Target, glutamyl-tRNA amidotransferase: MTNEELHAQMVAAMKAKDKTRLSIIRQVMTEVKNIEVNERRDVTEEDVNSMIKRLIKQTSETLEMSKQAGNNQERTDVLTQQVEILESLLPEQVSGDALVALIEKTIAEVGAESRKDMGRVMGALNAATGGNFDKAAAAKEVGARLS

Starting minibinder: SAFLDRLKRHIRYAESDAFFDRALDEDLTERHIRMFTKMSEHMIDAIDYLNPITYYGDATDDDYAALEKYGNLFMSDLNAFLPAVFGEGEEDIQ

Folding the sequences together gives this model.
Amino acid sequence: MTNEELHAQMVAAMKAKDKTRLSIIRQVMTEVKNIEVNERRDVTEEDVNSMIKRLIKQTSETLEMSKQAGNNQERTDVLTQQVEILESLLPEQVSGDALVALIEKTIAEVGAESRKDMGRVMGALNAATGGNFDKAAAAKEVGARLS
Amino acid sequence: SAFLDRLKRHIRYAESDAFFDRALDEDLTERHIRMFTKMSEHMIDAIDYLNPITYYGDATDDDYAALEKYGNLFMSDLNAFLPAVFGEGEEDIQ
Repeated sequence: MTNEELHAQMVAAMKAKDKTRLSIIRQVMTEVKNIEVNERRDVTEEDVNSMIKRLIKQTSETLEMSKQAGNNQERTDVLTQQVEILESLLPEQVSGDALVALIEKTIAEVGAESRKDMGRVMGALNAATGGNFDKAAAAKEVGARLS
Repeated sequence: SAFLDRLKRHIRYAESDAFFDRALDEDLTERHIRMFTKMSEHMIDAIDYLNPITYYGDATDDDYAALEKYGNLFMSDLNAFLPAVFGEGEEDIQ
């Protein structure tokens, strides 16, 4: 998700009259902008994806507390929708055969030869996918190839 | 300061559930959507310059000028949006 795509999501939410989507998209935009200001650098697609993942975690925790309280179903429904919206903003997770192909390409590109290179390969995968890949499967597949 | 207090009140209103409920309950035209988008962009810009002044402690004269510029643009946009969407008699945010 780029900043431009995020802005387009806000416009689309306005046109659809989707209050829940508009609200959570603007929260993402605010958090992304805070990165630029606090760290004094341009934001990357990885930064945007990381903020979306952080908000998923925070909103899911708030959702669980709302379910446990059980006294405001409307709030619980809104929080459920917000989590679903945030998850839909992330790119499709790289997995399966696509992940294996990317791992092989990445190993070749960085010149990885042994398990000491695991960190460099995982770092390059993270950069190539914006952090949106099956990290457990990737670690297993990279480890098998660098053994 | 009076400017910062007024700006913060406008931001608080523009981010409120009450504002969203009122705005999205209306039959918004393409013109209204463009007004909302412009307002939101100026608000985000204003927030960006507000943070360096309060957070870094190294704000420049240019930072203060940008805050005043985008803060005034945002507040003006919001107060133009309110009567355009909600009708005559809608009062400016104070």

All structures and binding effects here are computed rather than measured, and may be mistaken.

## Variant 1: F36->I

Q: Does F36->I improve predicted binding over the starting design, the first baseline?

A: No, it's a step backward. F36, in binder helix 3, rests against target M14 and L22. The isoleucine variant cannot be placed reliably, so its contacts are unknown. A shorter side chain that branches near the backbone may fit this hydrophobic patch poorly.

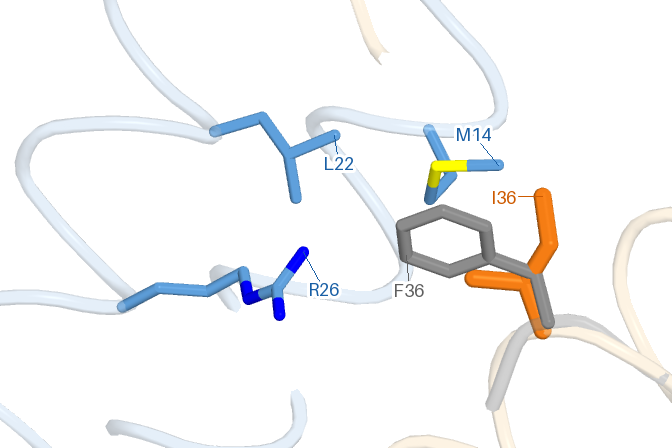
F36->I overlaid on the baseline pose, with the old side chain gray, the new one orange, and target M14, L22 and R26 blue. Throughout, dashed lines are the polar contacts of just the one model drawn; the text counts only contacts that most of the models share.

## Variant 2: F20->E

Q: True or false: F20->E makes the design a weaker binder.

A: False; predicted binding barely shifts. F20, in binder helix 2, lies against target K19, L22 and R26. Glutamate instead forms a hydrogen bond to target S23 and a salt bridge with R26, which binder F36 now also touches. The polar contacts may offset the lost packing.

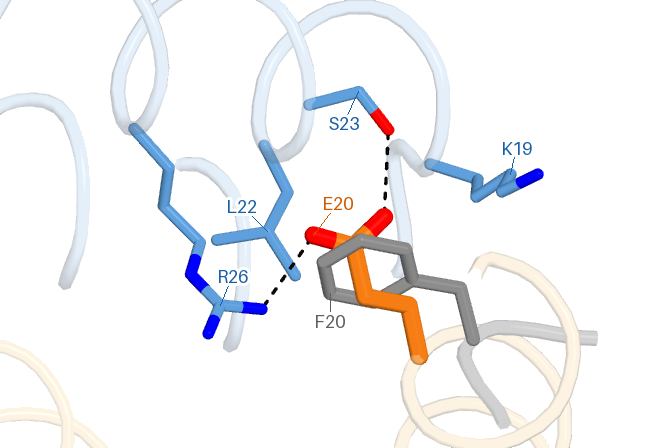
F20->E with target K19, L22, S23 and R26.

## Variant 3: P52->H

Q: Does P52->H strengthen or weaken the complex?

A: It greatly strengthens the modelled complex and enters the baseline. P52, in binder helix 3, contacts only target V37. Histidine keeps that contact, leans on target N38 and hydrogen-bonds to both N38 and R40, although binder D27 loses its salt bridge with target K17. The gain plausibly comes from a polar ring making bonds that proline cannot, and removing proline may also ease helix strain.

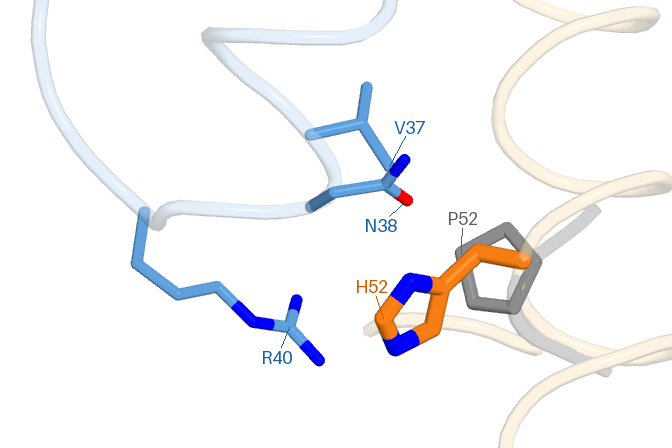
P52->H with target V37, N38 and R40, the old binder overlaid on the new pose.

## Variant 4: E91->D

Q: Is the E91->D variant an improvement over the baseline?

A: No, its predicted binding is on par. Neither residue makes lasting target contact from this binder loop, so shortening the acidic side chain probably changes little.

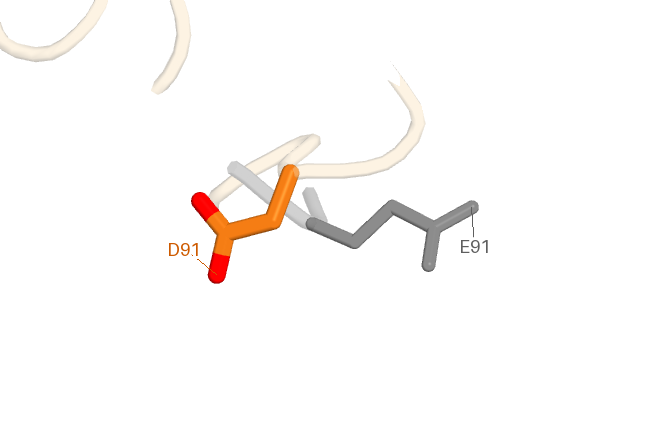
E91->D, with no target residue near enough to show.

## Variant 5: D48->Y

Q: True or false: D48->Y makes the design a weaker binder.

A: True, it is predicted to become weaker. D48, in binder helix 3, sits against target K33, N34 and V37. Tyrosine trades K33 for packing and a hydrogen bond with target N38, while binder H52 loses its hold on both V37 and N38. The bulky ring appears to compete with H52. The baseline keeps D48.

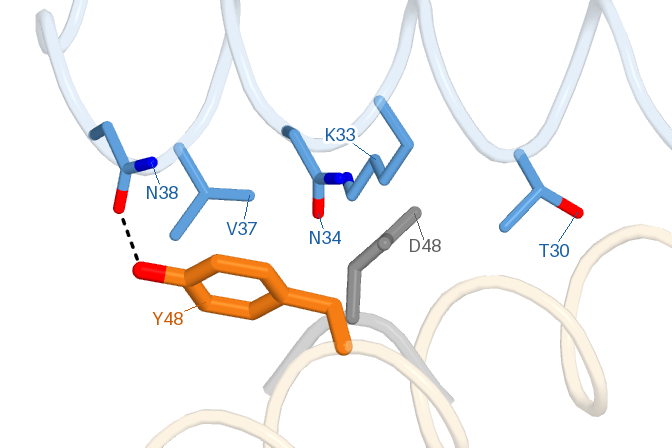
D48->Y with target T30, K33, N34, V37 and N38.

## Variant 6: Y56->T

Q: Does Y56->T strengthen or weaken the modelled complex?

A: It does neither. Y56, in a binder loop, touches and hydrogen-bonds to target N38, which the shorter threonine hardly reaches. Meanwhile, binder D17 gains a salt bridge with target K19, and binder D48 meets target T30 and hydrogen-bonds to the N34 backbone, perhaps compensating.

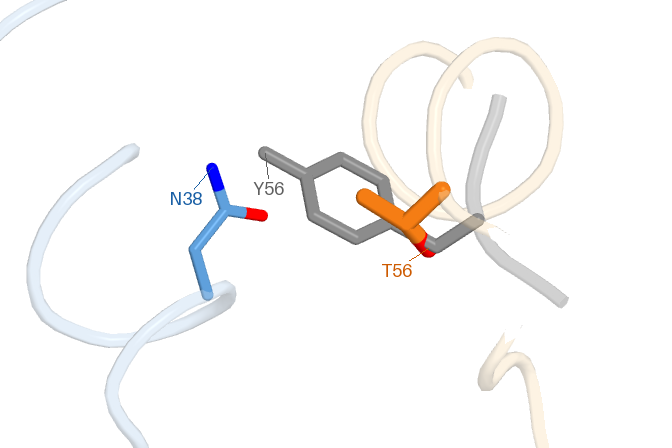
Y56->T with target N38.

## Variant 7: E15->Q

Q: Does E15->Q improve on the baseline's predicted binding?

A: No, the two are level. From binder helix 1, glutamate and glutamine both only graze target R26, so the charge seems to matter little. Binder F36 gains contact with R26, without evident benefit.

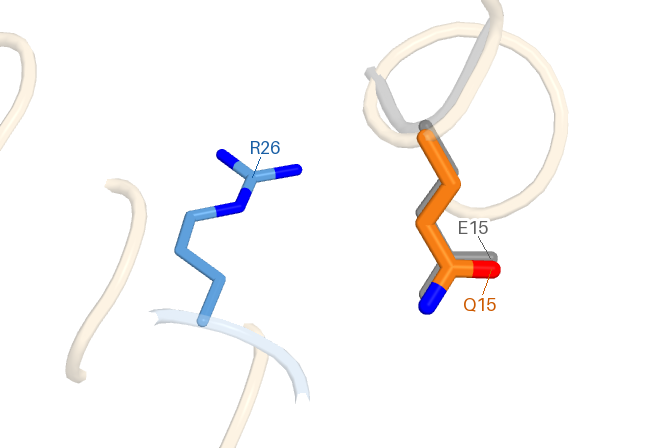
E15->Q with target R26.

## Variant 8: T37->V

Q: True or false: T37->V weakens binding to the target.

A: False; computed binding hardly moves. T37, in binder helix 3, rests on target M10, as does the similarly shaped valine, suggesting that the hydroxyl is dispensable. Binder S40 also comes against target R26.

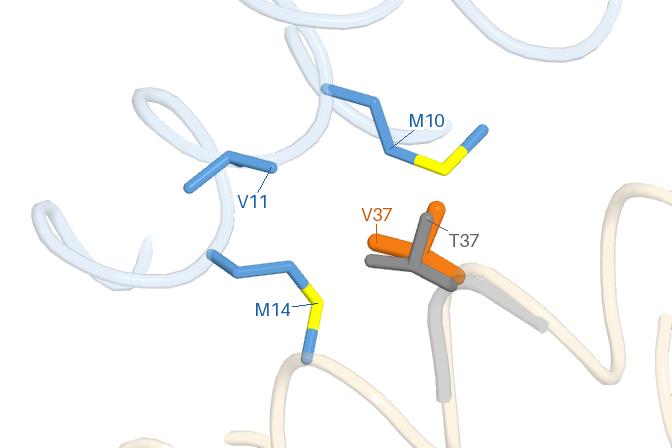
T37->V with target M10, V11 and M14.

## Variant 9: F20->L

Q: Does F20->L strengthen or weaken the complex?

A: It strengthens the predicted complex and joins H52 in the baseline. Where binder F20 touches target K19, L22 and R26, leucine keeps only K19. Binder D17 gains a salt bridge with K19, and binder F36 and D48 reach target R26 and T30, respectively. A smaller hydrophobic residue may let its neighbors settle, but each added contact also appears in a neutral variant, so contacts alone don't explain the gain.

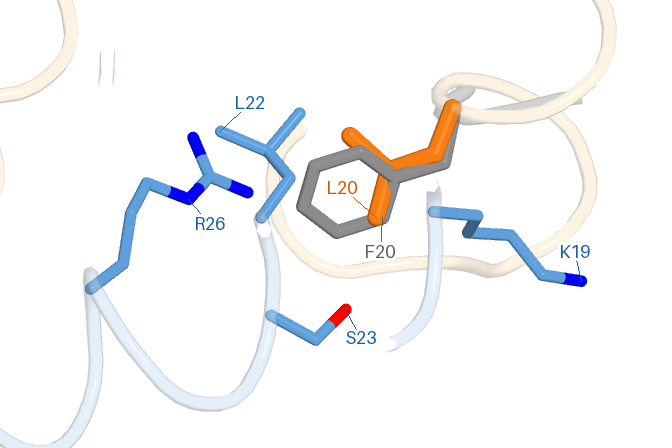
F20->L with target K19, L22, S23 and R26.

## Variant 10: D25->S

Q: Is the D25->S variant an improvement over the baseline?

A: No, it is expected to bind about equally well. Both residues, in binder helix 2, merely brush target K17, so removing the negative charge probably sacrifices little attraction.

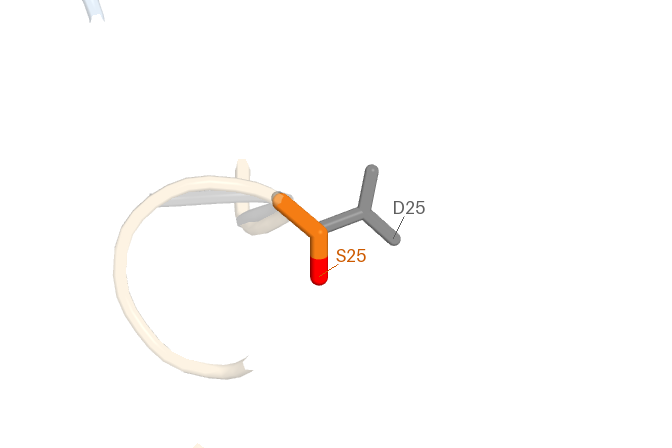
D25->S, with no target residue near enough to show.

## Variant 11: D48->A

Q: True or false: D48->A makes the design a weaker binder.

A: False, predicted binding becomes stronger, and the baseline adopts the edit. Binder D48 contacts target T30, K33, N34 and V37, while alanine keeps K33 and V37. Binder N51 gains a hydrogen bond to target N34, and binder T37 meets target H7. Alanine favors helices and, unlike tyrosine, may leave room for neighboring side chains to bond.

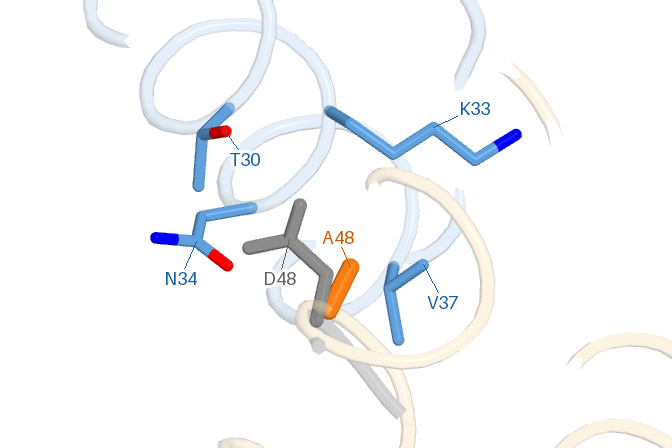
D48->A with target T30, K33, N34 and V37.

## Variant 12: L24->F

Q: Does L24->F strengthen or weaken the predicted complex?

A: Neither. In binder helix 2, both residues nestle against target M14, K17, K19 and L22, with a backbone hydrogen bond to K17. Binder D17, E41 and M43 gain packing contacts while I33, F36 and T37 lose some, so the larger ring seems to be accommodated through an even trade.

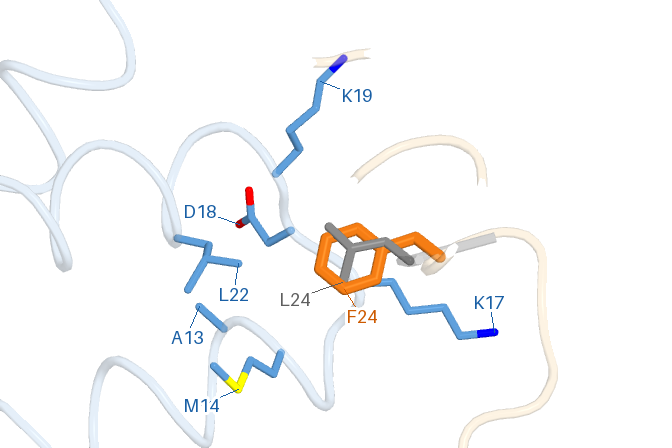
L24->F with target A13, M14, K17, D18, K19 and L22.

## Variant 13: T37->K

Q: Does T37->K improve predicted binding over the baseline?

A: No, it's on par. Binder T37 touches target H7 and M10, whereas lysine touches M10 and V11, probably through its hydrocarbon stem. Binder E41 picks up packing against target H7, and binder F36 loses target R26.

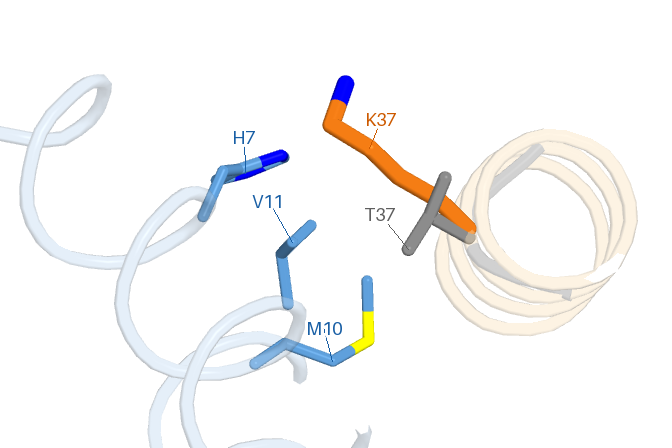
T37->K with target H7, M10 and V11.

## Variant 14: F36->M

Q: True or false: F36->M weakens binding to the target.

A: False; modelled binding stays about the same. Binder F36 covers target M14, L22 and R26. Methionine keeps only M14, but among other shifts, binder M43 takes up contact with R26. Long and flexible, methionine may adapt to this patch in a way isoleucine cannot.

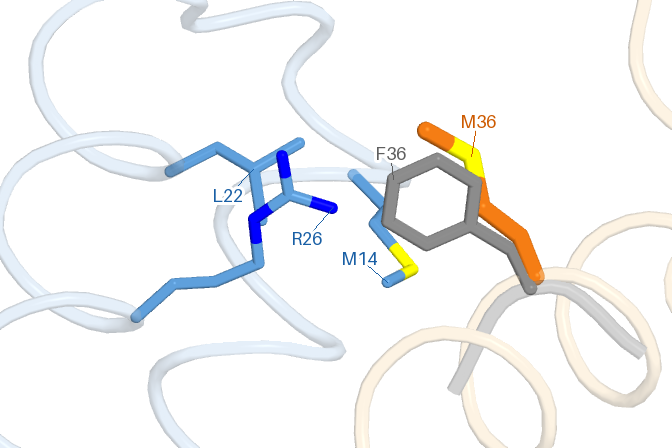
F36->M with target M14, L22 and R26.

## Variant 15: A48->W

Q: Does A48->W strengthen or weaken the complex?

A: It sharply weakens the predicted complex, so binder A48 stays. Tryptophan retains alanine's contacts with target K33 and V37, adding packing and a hydrogen bond with N34. However, binder N51 loses its own bond to N34, and binder Y49 and H52 lose target V37. As with tyrosine, bulk seems to displace useful neighbors.

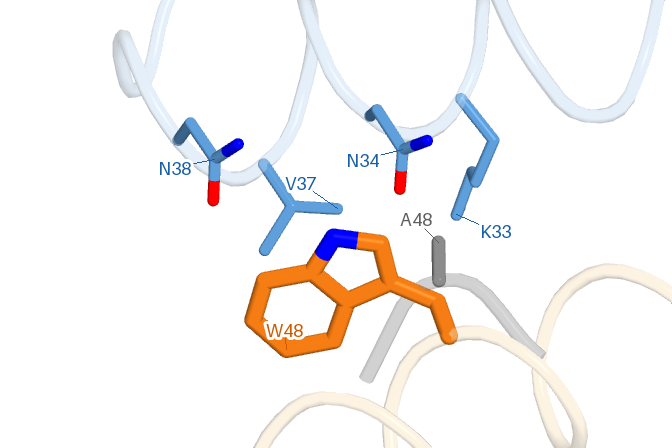
A48->W with target K33, N34, V37 and N38.

## What the predictions favor

The best design carries F20->L, D48->A and P52->H, and is predicted to bind far better than the start.

Final sequence: SAFLDRLKRHIRYAESDAFLDRALDEDLTERHIRMFTKMSEHMIDAIAYLNHITYYGDATDDDYAALEKYGNLFMSDLNAFLPAVFGEGEEDIQ

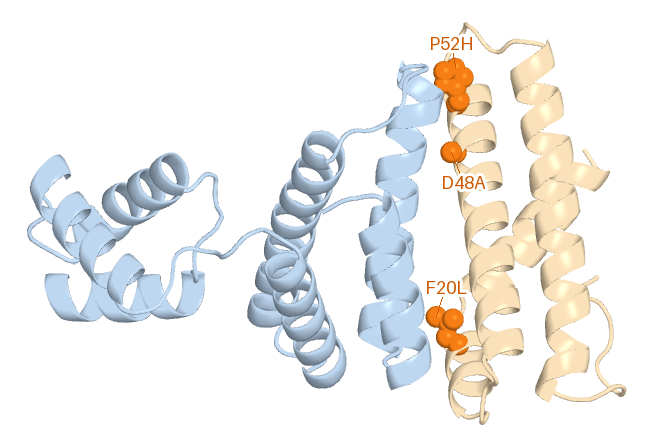
The final complex, with the target pale blue, the binder pale orange, and side chains that differ from the start as orange spheres.

The predictions favor hydrophobic side chains around target M14, K19 and L22: leucine or phenylalanine at binder position 24, phenylalanine or methionine at 36, and leucine at 20. Binder D17, D21, E30, D45, D58 and D63 form salt bridges with the target's lysines and R40, though no variant tests them. Binder positions 15, 25, 37, 56 and 91 tolerate the edits tried.

Facing the target's stretch from K33 to R40, the favored pairing is a small alanine at binder position 48 and a hydrogen-bonding histidine at 52. The choices to avoid are isoleucine at 36, proline at 52 and large aromatics at 48, whose own new contacts appear to come at their neighbors' expense.